# Reshaping a minibinder against a helix-turn-helix motif

The starting design was an 87-residue minibinder of four helices, set against the helical C-terminal part of a helix-turn-helix motif target.

Target sequence: MPSPLGDKIRALRKQKKLSLEQLAELTDSSKSYIWELENKDDPKPSAEKIGKIATVLEVTTEFLLTESATTPDEEVLDEAFFRKYKNMSEPDKKKIRKILDAWEDE

Starting binder: SPSLIELVRAVFRELFDPRRSPRAKLRAVIRFFMRVIDRIEAGEVSEEELEEAARELRRDMREYRRENGESPRAERRVLRVVELARN

Folding the sequences together gives this model.
Amino acid sequence: MPSPLGDKIRALRKQKKLSLEQLAELTDSSKSYIWELENKDDPKPSAEKIGKIATVLEVTTEFLLTESATTPDEEVLDEAFFRKYKNMSEPDKKKIRKILDAWEDE
Amino acid sequence: SPSLIELVRAVFRELFDPRRSPRAKLRAVIRFFMRVIDRIEAGEVSEEELEEAARELRRDMREYRRENGESPRAERRVLRVVELARN
């Protein structure tokens, strides 16, 4: 059974439309190493490899390693939104908050 | 690229589709917000367009709630995303 870490890596890789081979190349890893991370039930990646994978997938190492009650797909989407919002300028944050307020019916 | 109004209409088309699972609807909502952010950052959204989209969204949300009641999963997820975005 894939681990939560492996499920997150697979979901993020697919979101970026990367093949196993492409992610392996970008992280100085073999294709089989990435496959094992995604598909084995107790992967033990080094801190160096987790760091490279997190960088390529544009998330923190903490996000990859944190377990959650939600599914990995939902966590990946939440993190992607969070990252985009935090990086917005304050004037642009005000604009998106107008839409958020309309959504929340407050 | 679609306008902000078209993005609102598209996400509510998915929300009103009874064949869509609650999780698929949540994913559509999150992707909607990500696309709105992209449009705002590109400088493609005037204040007038933003106000129109907000009005359309409030209208569609009222209709959704009238027909379906509030979905605890969808609303709880939107609030969680907002809380994460605040921090």

The binder's second helix ran along the target's Leu77, Phe81, Ile96 and Trp103. Its third lay beside target Lys98 and Ala102, its fourth reached Phe82 and Tyr85, and its first touched Trp103. All structures and outcomes here were computed, and none was tested in a laboratory.

Replacements always refer to the binder. Each mutant was built on, and compared with, the current lead, initially the starting design.

## R27Y/E47L

R27Y/E47L left predicted binding about the same. Binder Tyr27 stayed against target Leu77 and added a hydrogen bond to Asp73, while Leu47 gave up the salt bridge to target Lys98. Either the changes offset each other or neither mattered much. The starting design remained the lead.

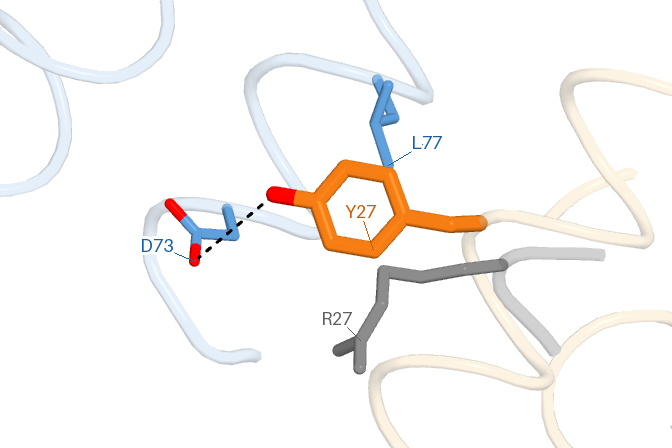
R27Y beside target Asp73 and Leu77, with the old side chain gray, the new one orange and target residues blue. Each close-up shows one of several predicted models, with close polar atoms joined by dashes; a bond that most other predictions lack is treated as absent in the text.

## E75A/R77H

E75A/R77H was predicted to stabilize the complex and became the current lead. Binder Glu75 had lacked a lasting partner, whereas Ala75 nestled against target Trp103. His77 traded arginine's salt bridge with target Glu74 for close contact and a hydrogen bond with Asp78. Binder Ile30 and Val78 also reached target Phe81, suggesting a snugger fit around the aromatic rings.

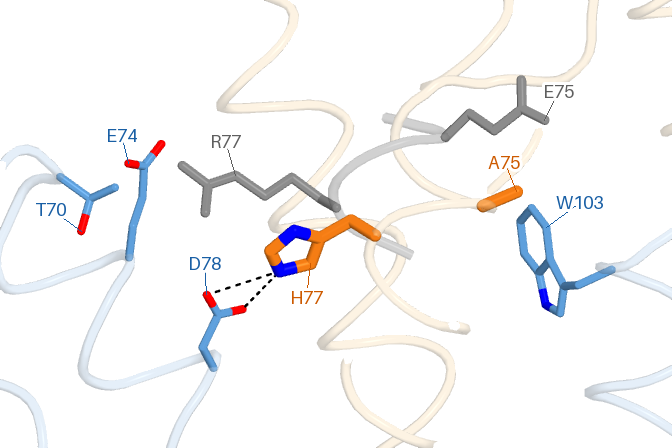
R77H and E75A with target Thr70, Glu74, Asp78 and Trp103.

## I37Y/E47N/M61I

Predicted binding was far weaker with I37Y/E47N/M61I, which was dropped. Binder Ile37 had sat among target Phe81, Lys84, Tyr85, Met88 and Ile96. Tyrosine kept only Lys84 and Met88, perhaps because its ring could not fit the hollow. Asn47 lost the bridge to target Lys98, and Ile61 still touched target Trp103.

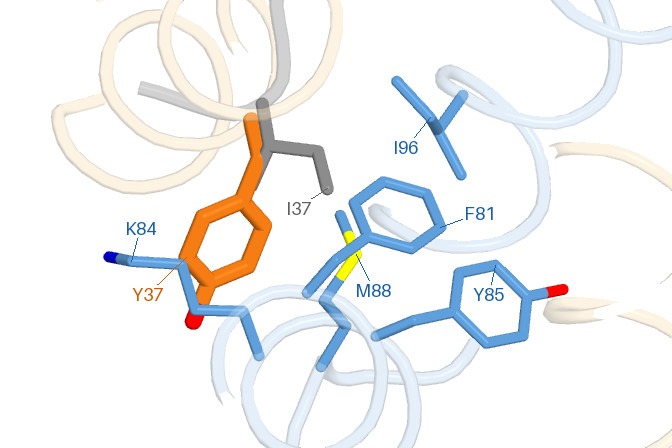
I37Y with target Phe81, Lys84, Tyr85, Met88 and Ile96.

## M34L/D38E

M34L/D38E scored level with the lead and was not kept. Like methionine, binder Leu34 covered target Ala80, Phe81 and Lys84. Glu38 lost aspartate's salt bridge to that lysine, but binder Glu41 took it up, which may have compensated.

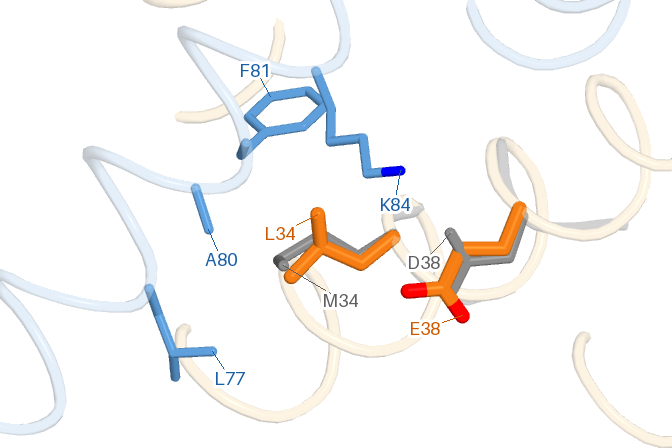
M34L and D38E near target Leu77, Ala80, Phe81 and Lys84, with the old binder overlaid on the new pose.

## R27I/R31E/F32A

R27I/R31E/F32A made little difference to predicted binding, so the lead stood. Binder Ile27 preserved the contact with target Leu77, which Glu31 only grazed. Ala32 surrendered phenylalanine's hold on target Ile99 and Trp103, suggesting that this ring was dispensable here.

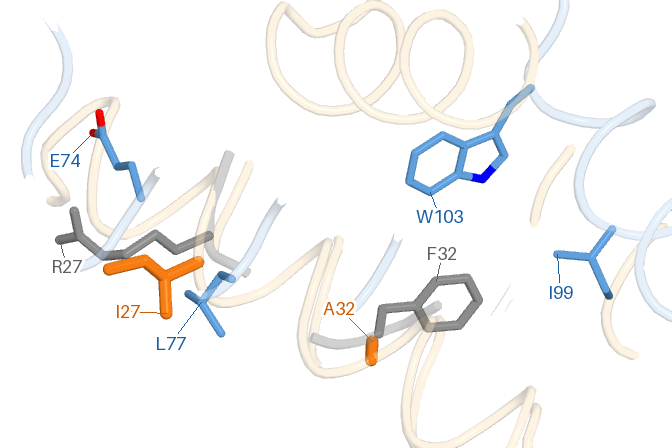
R27I and F32A with target Glu74, Leu77, Ile99 and Trp103.

## I37M/I40F

The I37M/I40F mutant was predicted to bind worse and was set aside. Binder Met37 retained all of isoleucine's partners. Phe40 stayed on target Lys95 and Ile96 while exchanging Asp92 for Met88. These contacts do not explain the decline, though side-chain shape may have mattered.

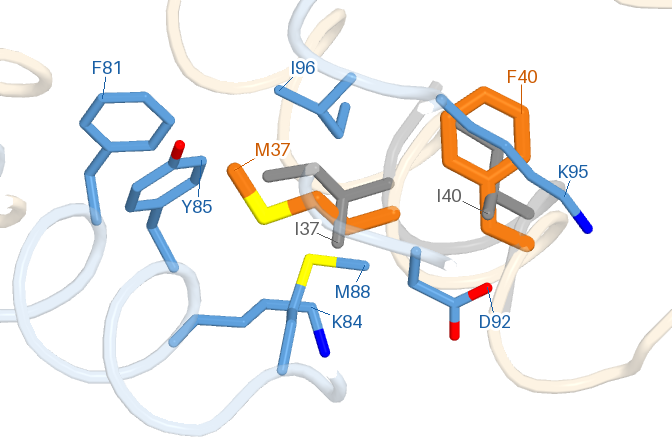
I37M and I40F among target Phe81, Lys84, Tyr85, Met88, Asp92, Lys95 and Ile96.

## F32W/E41L/A54L

F32W/E41L/A54L was predicted to destabilize the complex and went no further. Binder Trp32 kept target Ile99 and Trp103, Leu41 firmed up a faint contact with Met88, and Leu54 pressed against Lys98 and Ile99. However, binder Phe12, Ile30 and Val36 lost target Trp103, Phe81 and Ile96, respectively. The added bulk may have pushed neighboring surfaces apart.

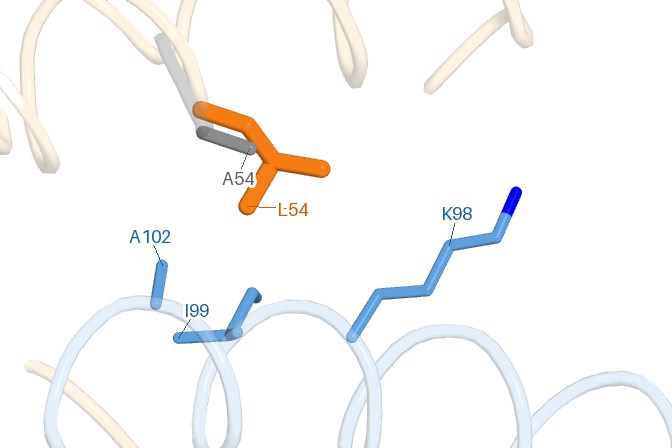
A54L beside target Lys98, Ile99 and Ala102, with the old binder superimposed on the new pose.

## F33Q/E47K/L57R

F33Q/E47K/L57R scored far below the lead and was discarded. The mutant could not be placed reliably on the target, so its contacts are unknown. Binder Phe33 and Leu57 had both rested on target Trp103, and putting polar groups there together may have been costly. Lys47 also introduced a positive charge where glutamate had paired with target Lys98.

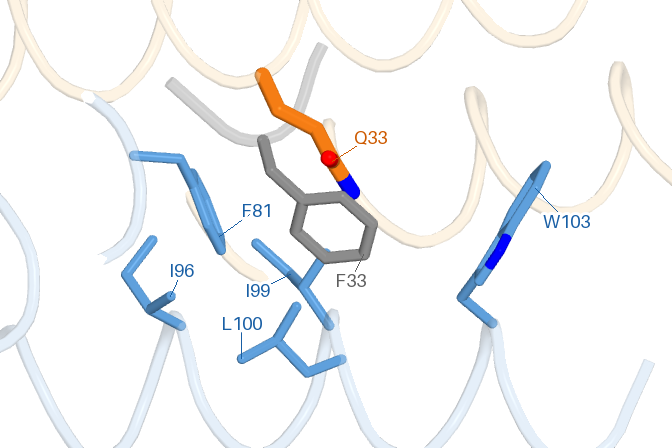
F33Q with target Phe81, Ile96, Ile99, Leu100 and Trp103.

## E41T/L57V

E41T/L57V was predicted to boost binding and took over as the current lead. Binder Thr41 settled against target Met88, which glutamate had only brushed, and the smaller Val57 kept target Ala102 and Trp103. Binder Leu26 and Leu79 gained contacts with target Glu74 and Leu100. Compact side chains may have let the helices seat better, though neither replacement was tried alone.

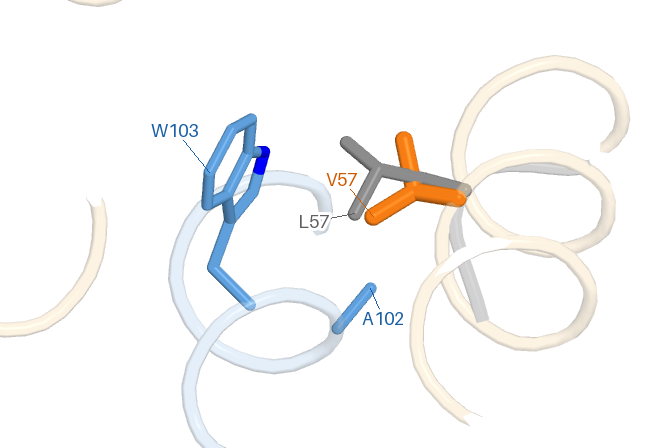
L57V beside target Ala102 and Trp103, with the old binder overlaid on the new pose.

## I37T/R73D

I37T/R73D was predicted to diminish binding and was not adopted. Binder Thr37 held target Lys84 and Met88 but lost Phe81, Tyr85 and Ile96, probably being too short and polar for the hollow. Binder position 73 had no persistent target partner before or after.

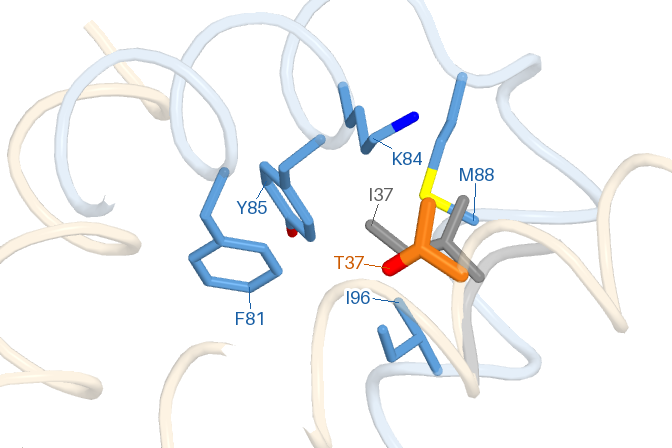
I37T with target Phe81, Lys84, Tyr85, Met88 and Ile96.

## F33T/L50V

With F33T/L50V, predicted binding hardly moved, and the lead was unchanged. Binder Thr33 kept target Phe81 but relinquished Ile99, Leu100 and Trp103, while Val50 retained leucine's partners. New contacts, including binder Ala53 with target Ile99, may have made up the difference. Despite its central location, the ring at 33 was not essential in this combination.

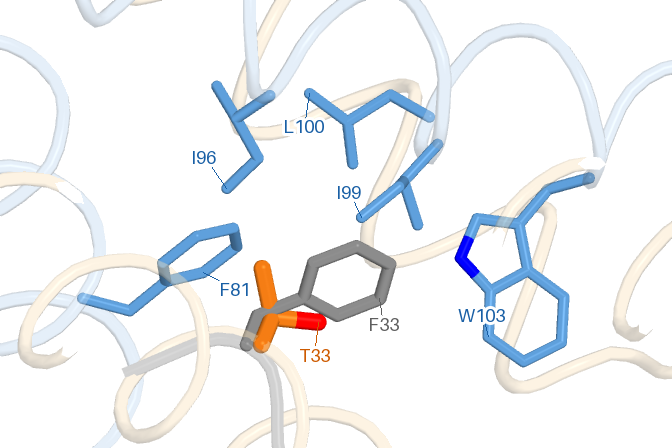
F33T with target Phe81, Ile96, Ile99, Leu100 and Trp103.

## R20Q/L26Q

R20Q/L26Q scored about the same as the lead and was left behind. Binder position 20, in a loop, engaged the target in neither form. Gln26 let go of target Glu74, so leucine's contact there seemed to contribute little.

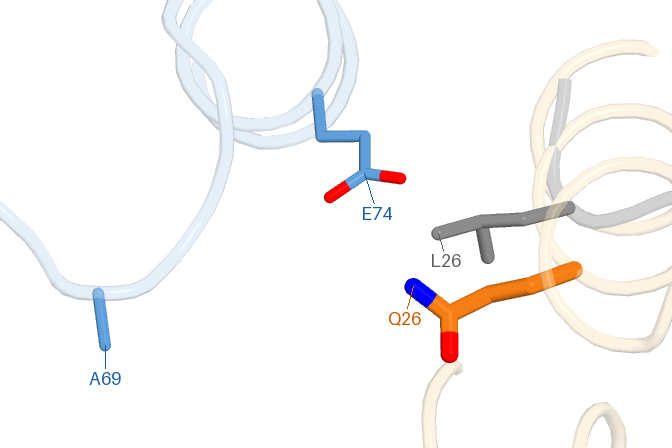
L26Q near target Ala69 and Glu74.

## R19G/M61R

Predicted binding was essentially unchanged by R19G/M61R, which was not carried forward. Binder position 19 remained without a partner. Arg61 kept methionine's contact with target Trp103 and hydrogen-bonded to the backbone of Ala102 and Glu104. The cost of stripping water from a charged group may have canceled that gain.

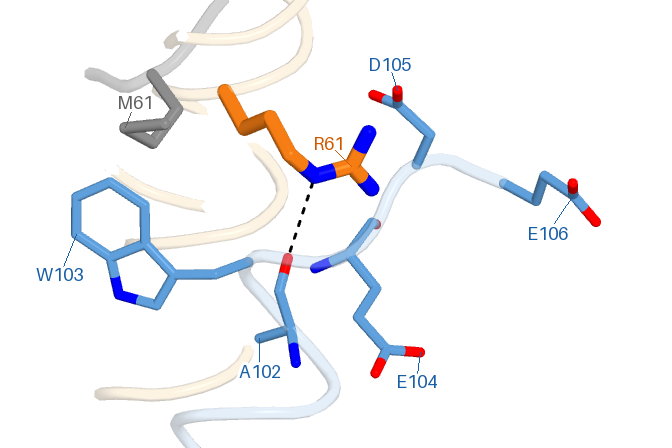
M61R with target Ala102, Trp103, Glu104, Asp105 and Glu106.

## V11W/A85N

V11W/A85N was predicted to bind worse, leaving the lead in place. Binder Trp11 leaned on target Trp103, which valine had only skimmed, but binder Phe12 and Leu15 lost that ring, possibly crowded out. Asn85 kept target Phe82 and lost alanine's contact with Tyr85.

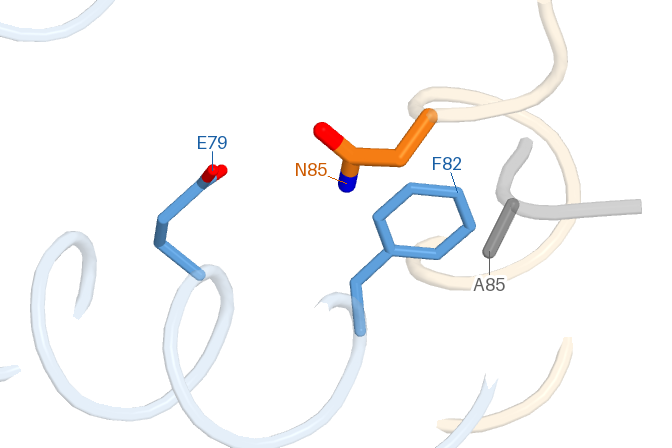
A85N near target Glu79 and Phe82, with the old binder superimposed on the new pose.

## R23Q/V81I/R86D

Predicted binding was stronger for R23Q/V81I/R86D, which became the current lead. Binder Arg86 had sat close to the similarly charged target Arg97. Asp86 instead formed a salt bridge with target Lys93 and lay against Tyr85, hydrogen-bonding to it. Binder Ile81 added target Asp78 to valine's Phe81 and Phe82, while position 23 stayed marginal. Turning repulsion into attraction is a plausible explanation, though the replacements were not separated.

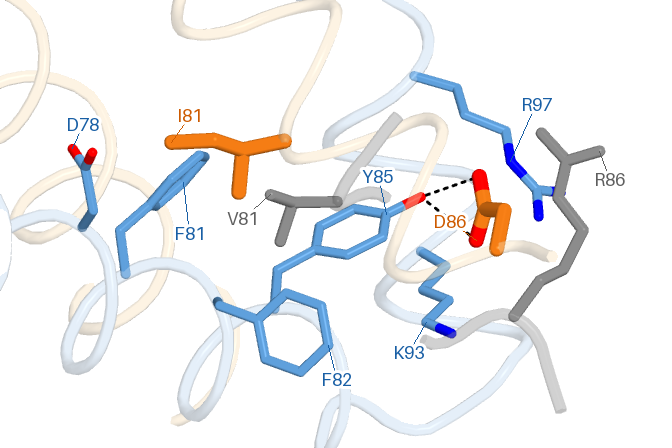
V81I and R86D with target Asp78, Phe81, Phe82, Tyr85, Lys93 and Arg97.

## D38Q/H77D

D38Q/H77D scored below the lead and was rejected. Binder Gln38 lost the salt bridge to target Lys84. Asp77 left target Asp78 for Thr66, Glu67 and Ser68, gaining hydrogen bonds but approaching Glu67's negative charge. Binder Ile40 and Thr41 also lost target Met88. Repulsion and these losses may have outweighed the new bonds.

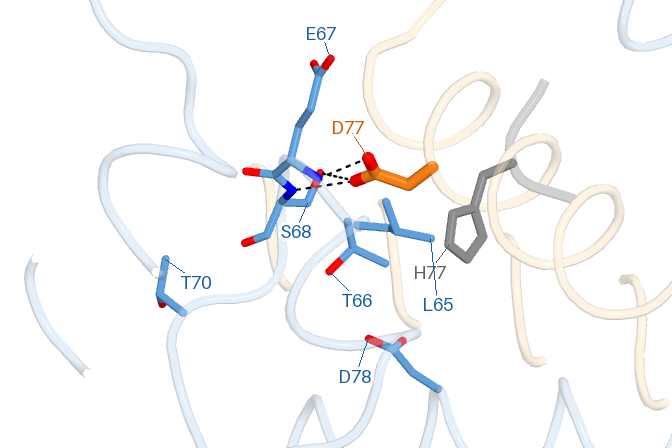
H77D with target Leu65, Thr66, Glu67, Ser68, Thr70 and Asp78.

## What this target wants from a binder

The best design carried R23Q/E41T/L57V/E75A/R77H/V81I/R86D. It was predicted to bind far better than the starting design, with a confidently modelled interface.

Final binder: SPSLIELVRAVFRELFDPRRSPQAKLRAVIRFFMRVIDRITAGEVSEEELEEAAREVRRDMREYRRENGESPRAARHVLRIVELADN

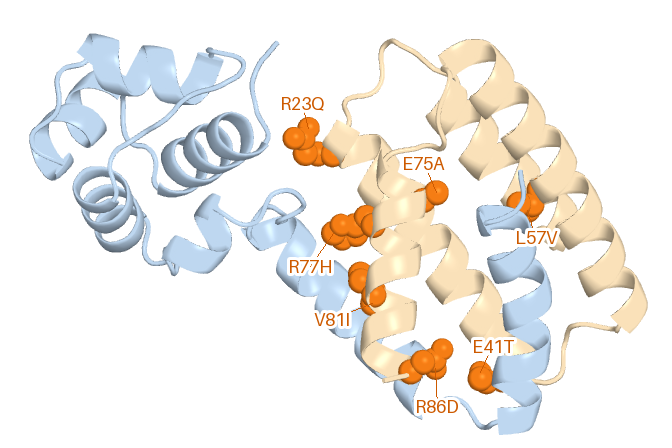
The final complex, with the target pale blue, the binder pale orange and side chains that differ from the start as orange spheres.

The predictions favor a closely fitted hydrophobic face over the target's Phe81, Tyr85, Met88, Ile96 and Trp103. Binder positions 30, 33, 34, 37 and 40 form its center. Isoleucine looks best at 37, since mutants with tyrosine, methionine or threonine all fell behind, although each carried other replacements. The rings at binder 32 and 33 appear more negotiable.

Around that center, the favored binder has compact Val57 and Ala75 against target Trp103, Thr41 against target Met88, and Ile81 against target Phe81 and Phe82. Its polar residues complement their surroundings: His77 meets target Asp78, and Asp38 and Asp86 pair with target Lys84 and Lys93.

The predictions argue against added bulk around target Trp103 and Ile99, polar residues at binder 33 and 57 together, and like charges facing each other. Extra contacts appear to be worth little when they displace existing ones.